Designing an antibody Fv against a Listeria transposon-transfer assisting family protein

The surface that the binder comes to cover on this Listeria protein, a member of the transposon-transfer assisting family, is made of helices and the loops beside them. It mixes aliphatic and aromatic side chains with histidines and acidic residues. The sequence used may be just one domain of the protein.

Target: MNLFTIEEQHLICIFDTFTRAHLLTDMRICLPYIENNELKSIMLDVIKKIEMIDDGIFDVLPLDFANYYNKEME

Starting Fv: VH: EVQLVQSGAEVKKPGESLRISCKGSGYTFINPYMTWVRQMPGKGLEWMGRINLNDSGANYSPSFQGHVTISADKSISTAYLQWSSLKASDTAMYYCARIFPLLKDNGNYWGQGTLVTVSS VL: DIQMTQSPSSLSASVGDRVTITCRASQSVSSLLNWYQQKPGKAPKLLIYAASSLQSGVPSRFSGSGSGTDFTLTISSLQPEDFATYYCQQLYSARPLTFGQGTKVEIK

Modelled complex:
Amino acid sequence: MNLFTIEEQHLICIFDTFTRAHLLTDMRICLPYIENNELKSIMLDVIKKIEMIDDGIFDVLPLDFANYYNKEME
Amino acid sequence: EVQLVQSGAEVKKPGESLRISCKGSGYTFINPYMTWVRQMPGKGLEWMGRINLNDSGANYSPSFQGHVTISADKSISTAYLQWSSLKASDTAMYYCARIFPLLKDNGNYWGQGTLVTVSS
Amino acid sequence: DIQMTQSPSSLSASVGDRVTITCRASQSVSSLLNWYQQKPGKAPKLLIYAASSLQSGVPSRFSGSGSGTDFTLTISSLQPEDFATYYCQQLYSARPLTFGQGTKVEIK
Repeated sequence: MNLFTIEEQHLICIFDTFTRAHLLTDMRICLPYIENNELKSIMLDVIKKIEMIDDGIFDVLPLDFANYYNKEME
Repeated sequence: EVQLVQSGAEVKKPGESLRISCKGSGYTFINPYMTWVRQMPGKGLEWMGRINLNDSGANYSPSFQGHVTISADKSISTAYLQWSSLKASDTAMYYCARIFPLLKDNGNYWGQGTLVTVSS
Repeated sequence: DIQMTQSPSSLSASVGDRVTITCRASQSVSSLLNWYQQKPGKAPKLLIYAASSLQSGVPSRFSGSGSGTDFTLTISSLQPEDFATYYCQQLYSARPLTFGQGTKVEIK
């Protein structure tokens, strides 16, 4: 049961994910300035998914996808 | 609009501490990150880490984790790079920069660099 | 870490030549790649962002292409002011945001 698609994991990897509130704030600020419509749509989906979970769940999510993905591919 | 002004050149001895600074003007909420980059003499660019200016959370390259501290003082729009004990191998040019890939002008603002020389 | 490997490490070319520099990532970085120019004693200058987008004020002789793992910076007609070292940087993974090792371009 994967909460995020591979494309969504890509977007999350760009940000620091210290807290749910700060991640959402950073993503919302960037959103209007994203020129690529497909990327903007993916960002919107990520924002919606993160909005649906509480801080307690967020704090235990394994969001280090780049490091985790690299180990799987090695 | 955004300008990054770094502190002046430093000459230090091994074992001494040092804090260098990068003062930004024209900062906006759009790009929260301030990045530090090292360039050793005659060598390439190395990403050291970045700090989120909104929450002061710092993220480090594994090569620099535990050797340097990145911090910020939002009240004066300034980021810091700090060593508790310098080594001769810390001799390098250090840049601050605004780098974030989702924005049109990411990577467009760099400080002028701070030369740090560590010699016995 | 995502390794970024540039080729060649250095090159010599004449004014007017077409110059091509490549950057290869050890895993996909999508199109999240910057190209920089750096002249001695100066901070890097952004040329290309998002793999192929030309930064404002950069001459149109510079272009970028590629996606995934293989990227190219092209200078269509080399000029004397293009003496510099060129770096790619992946911006896909913030642990760390890796630079390539650089390509030094020398005239003649």

All structures and changes in binding described here are computed predictions, not experimental observations. Binder residues carry the prefix H: (heavy chain) or L: (light chain), and target residues carry none. Numbering runs sequentially along each chain and follows no antibody scheme. Each variant is built on and compared with the template, the best design up to that point. The first template is the starting Fv, which has no reliable placement on the target.

Variant 1. H:Asn59→Tyr/L:Tyr92→Arg/L:Ser93→Thr scores below the template. The mutations put an aromatic ring into CDR-H2, and a positive charge and a branched side chain into CDR-L3. Neither design docks convincingly, so contacts cannot explain the difference. The template stays.

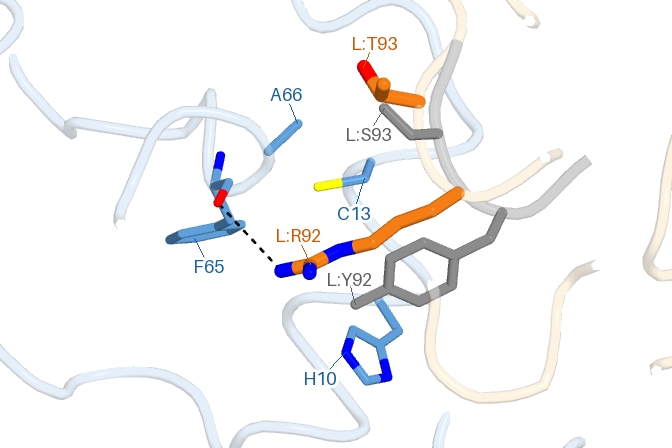
L:Tyr92→Arg/L:Ser93→Thr with His10, Cys13, Phe65 and Ala66, showing old side chains in gray, new ones in orange and target residues in blue. Here and below, any dashes link polar atoms that lie close in one sampled model; the text goes by what most predictions agree on, which may be fewer bonds.

Variant 2. For H:Tyr33→Asn/H:Asn52→Pro/L:Ala94→Met, predicted affinity is lower. CDR-H1 loses a ring, CDR-H2 exchanges a hydrogen-bonding amide for a rigid proline, and CDR-L3 gains a flexible nonpolar chain. The binding mode remains uncertain, and none of the three is kept.

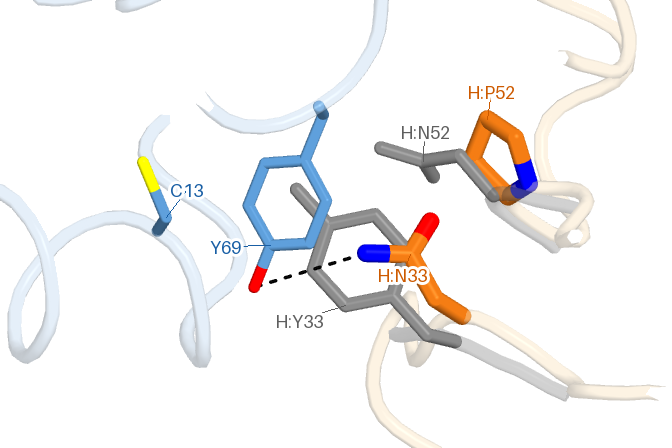
H:Tyr33→Asn/H:Asn52→Pro with Cys13 and Tyr69, the old binder laid onto the new pose.

Variant 3. H:Gly57→Asp/H:Lys104→Arg/H:Asn106→Gly is expected to hurt binding. It adds an acid to CDR-H2, while in CDR-H3 it swaps one basic residue for another and removes a side chain. With no dependable pose to interpret, the cause is unknown. The starting Fv remains the template.

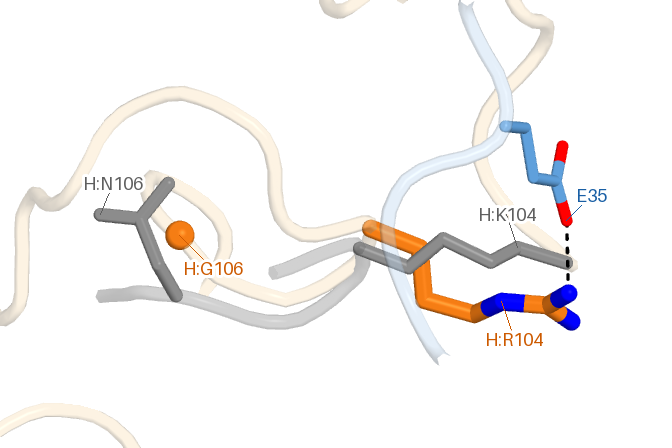
H:Lys104→Arg/H:Asn106→Gly with Glu35.

Variant 4. H:Phe29→Asn/H:Asp55→Tyr/L:Leu32→Asp scores far above the template and replaces it. The Fv now has a defined pose. In CDR-H2, H:Tyr55 rests against Phe18 and His22, two rings that offer good packing to an aromatic partner. In CDR-L1, L:Asp32 lies against His10 and hydrogen-bonds to it, while H:Asn29 in CDR-H1 only grazes Ile29. Because the three mutations arrive together, this comparison cannot divide the credit.

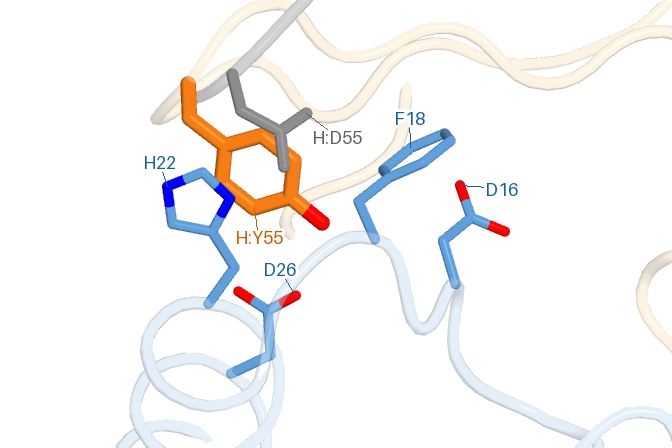
H:Asp55→Tyr with Asp16, Phe18, His22 and Asp26.

Variant 5. The reversion H:Tyr55→Asp is predicted to destabilize the complex. Aspartate still meets His22 and even hydrogen-bonds to it, but the packing on Phe18 is gone. This isolates a contribution from the tyrosine, which is retained. Probably a short, charged side chain cannot replace the ring's broad contact, and it may also be uncomfortable near the target's own aspartates.

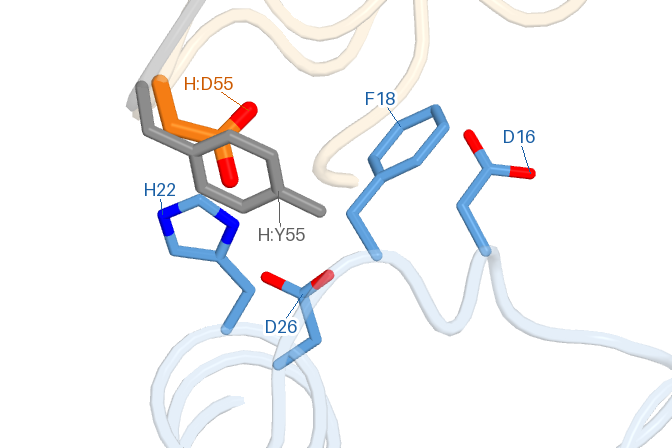
H:Tyr55→Asp with Asp16, Phe18, His22 and Asp26.

Variant 6. L:Ala94→Gly leaves predicted affinity about the same. The alanine in CDR-L3 makes a backbone-to-backbone hydrogen bond with Cys13, whereas glycine only brushes Cys13 and Ile14. The hydrogen bond from L:Gln27 to Asn70 also disappears. Neither bond seems to matter much, and the template is unchanged.

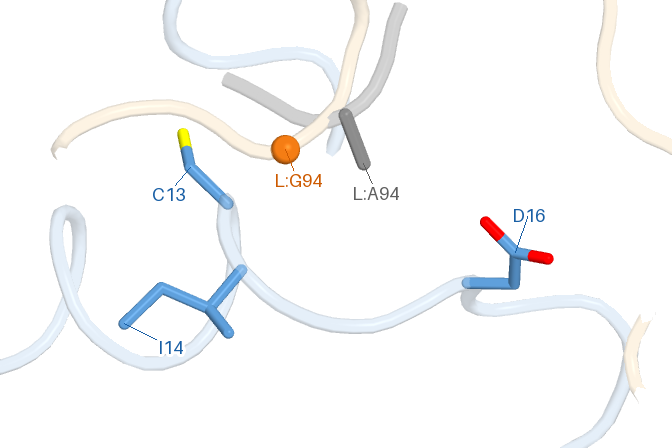
L:Ala94→Gly with Cys13, Ile14 and Asp16.

Variant 7. With H:Tyr55→Arg, the design scores below the template. Arginine keeps contact with His22 and forms a salt bridge to Asp16, but it leaves Phe18, and L:Arg95 loses its hydrogen bond to Thr17. Both charges have now fared worse than tyrosine here. The likely lesson is that ring packing is worth more at this site than an ion pair, whose partners must shed water to meet. Tyrosine stays.

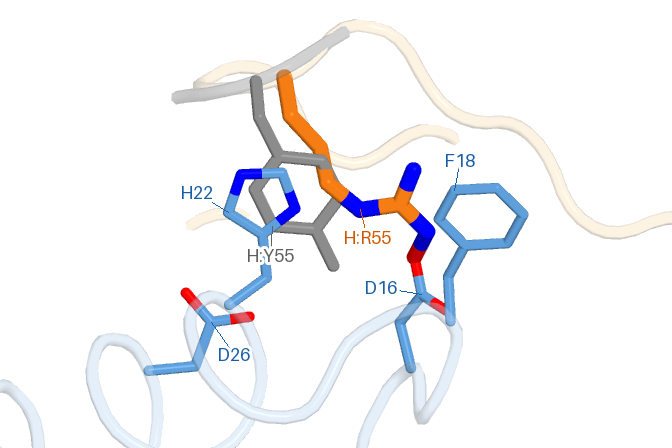
H:Tyr55→Arg with Asp16, Phe18, His22 and Asp26.

Variant 8. L:Tyr92→Glu is expected to hurt. The tyrosine in CDR-L3 packs against His10, and glutamate keeps that contact while adding a hydrogen bond. However, the pose shifts: H:Leu102 picks up Ile34, but the hydrogen bonds from L:Asp32 to His10 and from L:Arg95 to Thr17 break. The new acid may simply compete with L:Asp32 for one histidine. It is not kept.

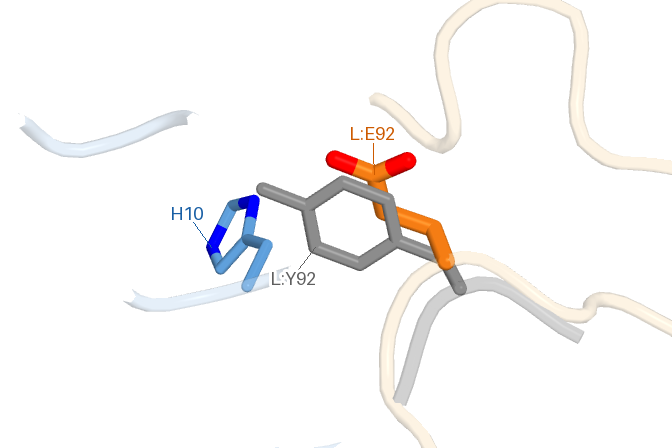
L:Tyr92→Glu with His10, the old binder laid onto the new pose.

Variant 9. Predicted affinity is lower after H:Leu102→Gln. This CDR-H3 leucine sits against Leu11, Ile14 and Phe15, a hydrophobic cluster, and glutamine gives up all three for Leu39. The Fv moves, bringing L:Arg95 onto Tyr68 and breaking the L:Gln27–Asn70 and L:Arg95–Thr17 hydrogen bonds. A polar amide is presumably a poor match for side chains that offer it no hydrogen-bond partner, and the template keeps its leucine.

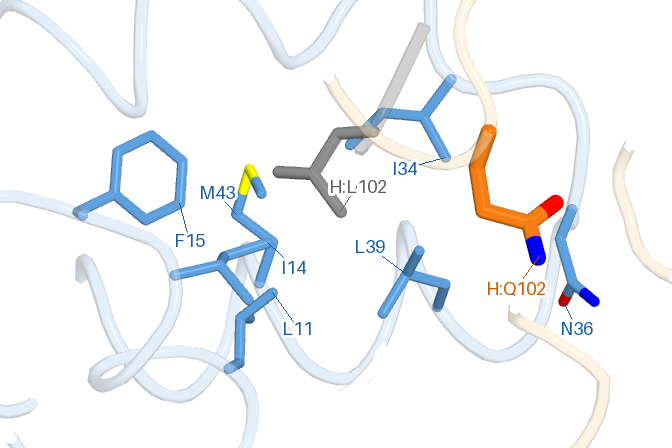
H:Leu102→Gln with Leu11, Ile14, Phe15 and Leu39 among the surrounding residues.

Variant 10. L:Ala94→Arg scores level with the template. Arginine preserves the backbone bond to Cys13, packs against Cys13 and Phe15, and hydrogen-bonds to the backbones of Ile12, Phe15 and Leu63. Next door, L:Arg95 lets go of Thr17. The added contacts bring no net gain, perhaps because ordering and desolvating a long charged chain costs as much as they return. Alanine stays for now.

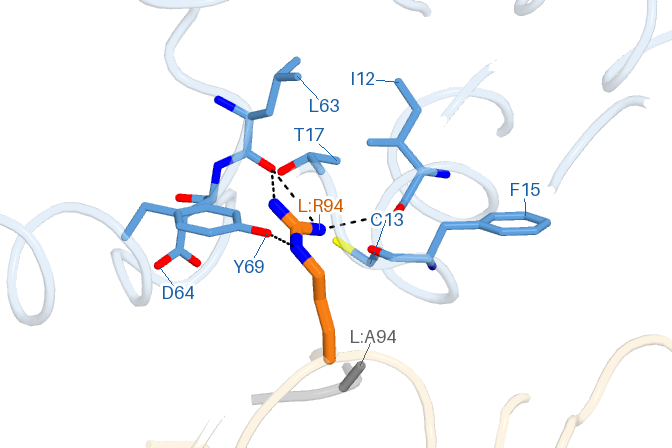
L:Ala94→Arg with Ile12, Cys13, Phe15, Thr17 and Leu63.

Variant 11. H:Asn29→Phe/L:Ser28→Arg/L:Tyr92→Gln makes no clear difference to predicted affinity. H:Phe29 grazes Ile29 just as asparagine does. In CDR-L1, L:Arg28 reaches Met73, where serine has no lasting contact. L:Gln92 trades the ring's packing on His10 for light touches on His10, Cys13 and Ile14, and the L:Asp32–His10 and L:Arg95–Thr17 hydrogen bonds are lost. Gains and losses may cancel, but a neutral amide at L:92 is tolerated at least in this company. The template stands.

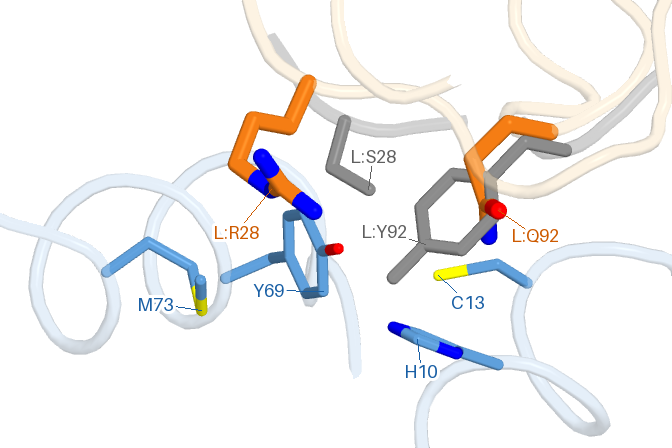
L:Tyr92→Gln/L:Ser28→Arg with His10, Cys13, Tyr69 and Met73.

Variant 12. H:Ile30→Pro/L:Asp32→Leu/L:Ala94→Gly is predicted to stabilize the complex, and it becomes the template. In CDR-H1, proline keeps the isoleucine's contact with the target's Tyr33 and adds Ile29. L:Leu32, the starting residue restored, exchanges the hydrogen bond to His10 for nonpolar packing on Ile14. L:Gly94 has no persistent contact, and the L:Arg95–Thr17 bond is lost. Since glycine alone is neutral in variant 6, the new hydrophobic contacts are the likelier source of the gain, though proline and leucine are not tested separately.

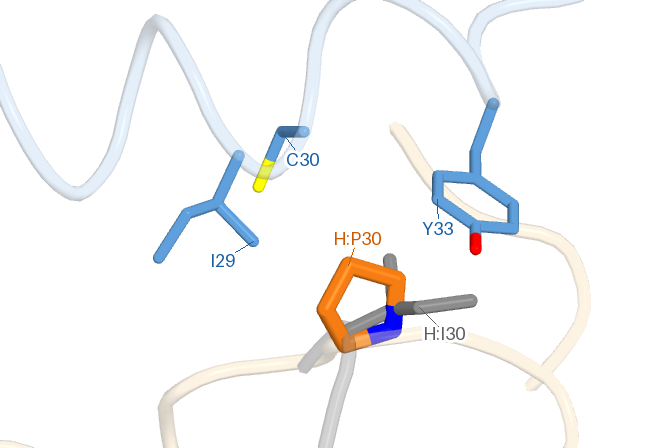
H:Ile30→Pro with the target's Ile29, Cys30 and Tyr33.

Variant 13. H:Gly57→Glu is expected to help, and it is carried forward. Glycine at this CDR-H2 position makes no stable contact with the target. Glutamate lies along Phe18 and His22 and hydrogen-bonds to His22. Its methylene groups plausibly supply the packing while its carboxylate suits the imidazole, and no existing side chain is sacrificed. Aspartate here belongs to the lower-scoring variant 3, but that design has other mutations and no settled pose, so it is not a fair comparison.

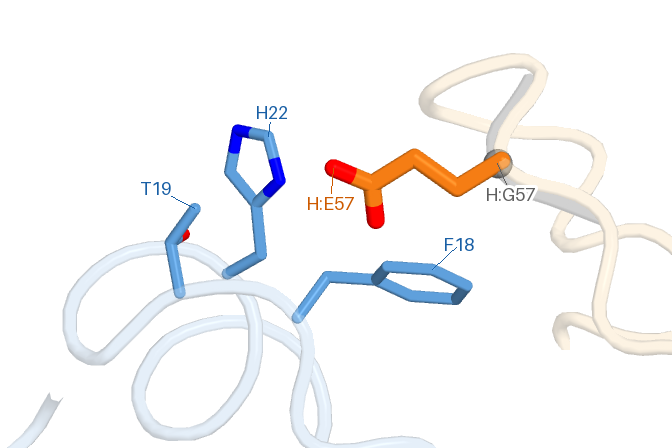
H:Gly57→Glu with Phe18, Thr19 and His22.

Variant 14. H:Arg50→His/H:Tyr55→Phe/L:Arg95→Asp scores below the template and is set aside. In CDR-H2, H:Arg50 forms a salt bridge with Asp16 and a hydrogen bond to the Ile14 backbone; histidine manages only a hydrogen bond and packing with Asp16. H:Phe55 covers His22 and Thr25, as tyrosine does in this template. L:Asp95 drops a faint contact with Asn67. Elsewhere, H:Asn54 gains a hydrogen bond to Asp26, and H:Asn59 stops packing on Asp16. The weakened network around Asp16 is the leading suspect, although no mutation is isolated.

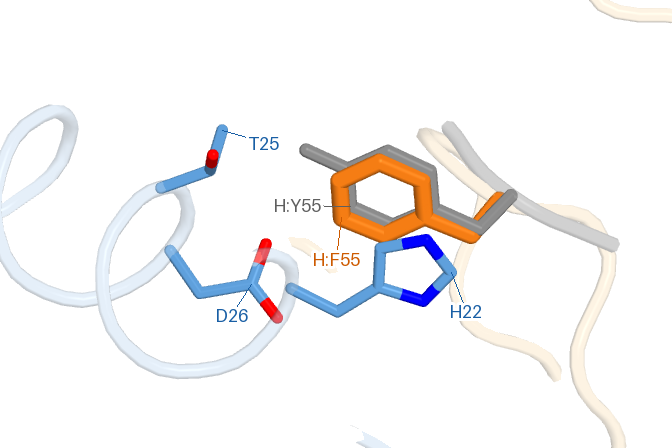
H:Tyr55→Phe with His22, Thr25 and Asp26.

Variant 15. Predicted affinity is much lower for H:Ala58→Val/H:Phe100→Gly/L:Tyr92→Asn. In CDR-H3, H:Phe100 lies on Ile14, Phe15 and Cys30, and glycine retains none of these contacts. L:Tyr92, which by now packs on His10, Cys13 and Ala66, gives way to an asparagine that just brushes Cys13. In CDR-H2, H:Val58 is as marginal to Phe18 as alanine is. The pose shifts, and H:Leu102 leaves Leu11 and Phe15 for Cys30. Removing two rings probably dismantles much of the hydrophobic interface, so the template stays.

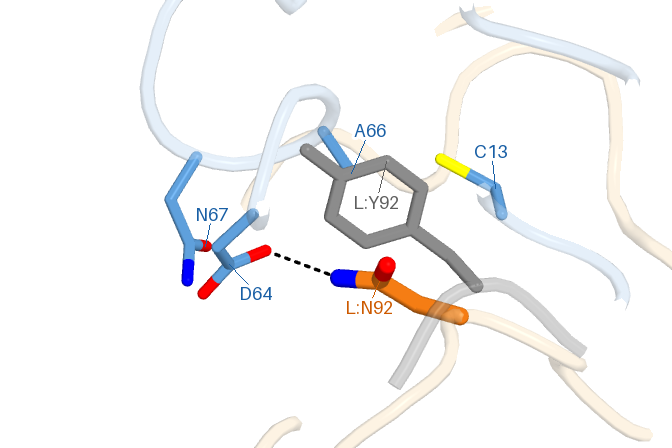
L:Tyr92→Asn with Cys13, Asp64, Ala66 and Asn67, the old binder laid onto the new pose.

Variant 16. H:Pro32→Arg/H:Ala58→Met/H:Lys104→His is predicted to destabilize the complex. The CDR-H1 proline rests on Asp26, but arginine, despite its complementary charge, finds no lasting partner. H:Met58 still only skims Phe18. H:His104 turns the lysine's slight contact with Glu35 into a hydrogen bond, while H:Asn59 loses its packing on Asp16. The lost packing, and perhaps a looser CDR-H1, may outweigh the new bond. These mutations are dropped.

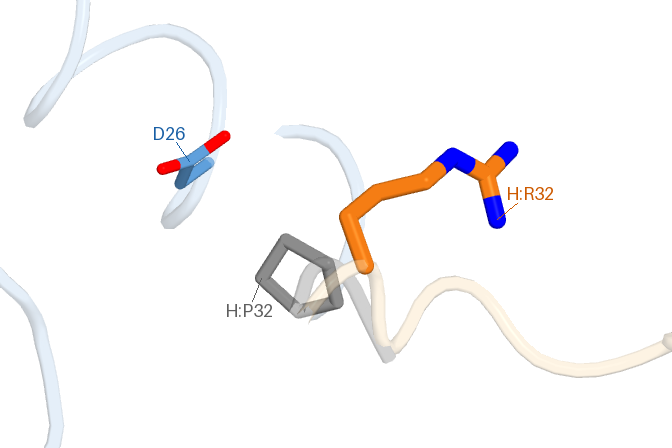
H:Pro32→Arg with Asp26.

Variant 17. H:Tyr33→Glu/H:Asn52→Val/H:Phe100→Arg scores far below the template and is discarded. The Fv no longer has a trustworthy pose. In the template, H:Tyr33 packs on Asp16 and hydrogen-bonds to its backbone, H:Asn52 hydrogen-bonds to Asp26, and H:Phe100 covers Ile14, Phe15 and Cys30. Each replacement looks mismatched: an acid facing an acid, a valine with no side-chain donor, and a charge on a nonpolar patch. Their separate costs are unknown.

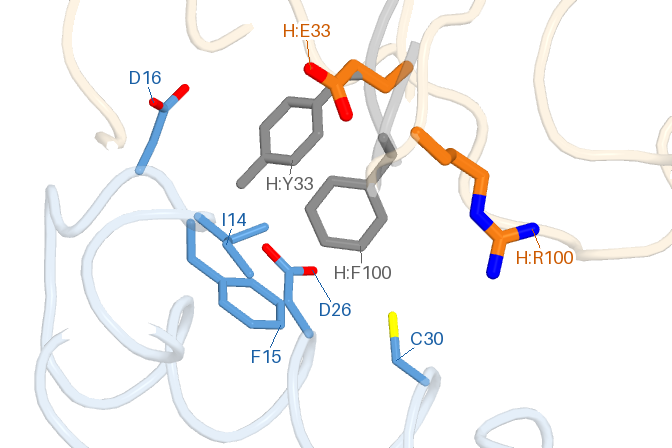
H:Phe100→Arg/H:Tyr33→Glu with Ile14, Phe15, Asp16, Asp26 and Cys30, the variant laid onto the earlier design's pose.

Variant 18. H:Pro30→Tyr/H:Ala58→Leu/L:Ser93→Phe is expected to hurt severely and is not adopted. Proline fits against the target's Ile29, Cys30 and Tyr33, whereas tyrosine reaches only Tyr33. H:Leu58 remains at the fringe of Phe18, and L:Phe93 swaps a glancing contact with Ala66 for one with Cys13. H:Lys104 gains packing on Glu35, but H:Asn59 loses it on Asp16. The bulkier residues seem to fit less closely, though the contacts only partly account for so large a drop.

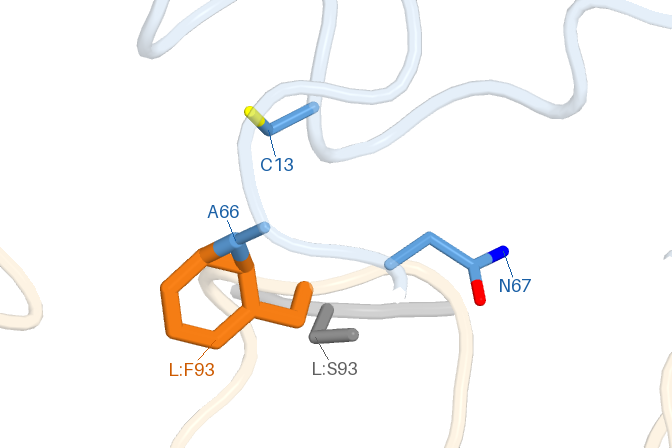
L:Ser93→Phe with Cys13, Ala66 and Asn67.

The best design overall is variant 13, which scores far above the start and has a predicted interface of moderate confidence. It differs from the starting Fv by H:Phe29→Asn/H:Ile30→Pro/H:Asp55→Tyr/H:Gly57→Glu/L:Ala94→Gly.

Final Fv: VH: EVQLVQSGAEVKKPGESLRISCKGSGYTNPNPYMTWVRQMPGKGLEWMGRINLNYSEANYSPSFQGHVTISADKSISTAYLQWSSLKASDTAMYYCARIFPLLKDNGNYWGQGTLVTVSS VL: DIQMTQSPSSLSASVGDRVTITCRASQSVSSLLNWYQQKPGKAPKLLIYAASSLQSGVPSRFSGSGSGTDFTLTISSLQPEDFATYYCQQLYSGRPLTFGQGTKVEIK

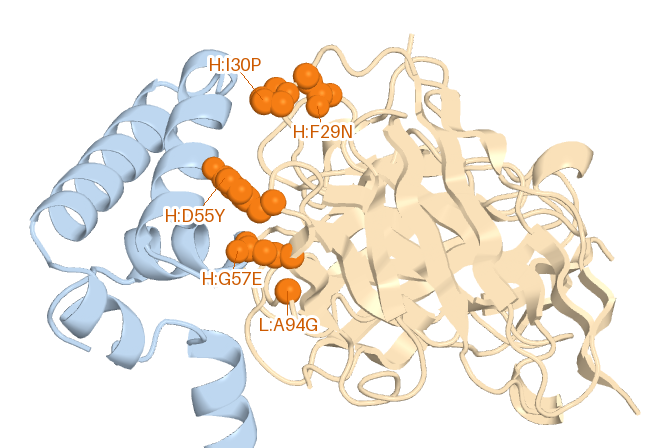
The whole final complex, with the target pale blue, the binder pale orange and side chains that differ from the start as orange spheres.

Against this target, the predictions favor a hydrophobic center with polar contacts beside it. H:Phe100, H:Pro101, H:Leu102 and L:Leu32 together cover Leu11, Ile14, Phe15 and Cys30, and these positions appear to need nonpolar side chains. A compact proline at H:30 fits the Ile29, Cys30 and Tyr33 patch, with H:Leu103 also on Tyr33. Around Phe18, His22 and Thr25, the preferred pair is tyrosine at H:55 and glutamate at H:57, each supported by a single-mutation comparison. Tyrosine at L:92 suits His10, Cys13 and Ala66, though it may not be indispensable.

The target's acids are met by hydrogen-bond donors: H:Tyr33, H:Arg50 and H:Asn59 at Asp16, and H:Asn52 at Asp26, where H:Pro32 also packs. The case for keeping these, like that for H:Pro30 and H:Phe100, rests on modelled contacts and combined mutations. L:94 is permissive, and larger residues at H:58 gain no real contact. The predictions argue against polar or missing side chains in the hydrophobic center, a charge at H:55, an acid at L:92, and more generally against giving up good packing for one more hydrogen bond or salt bridge.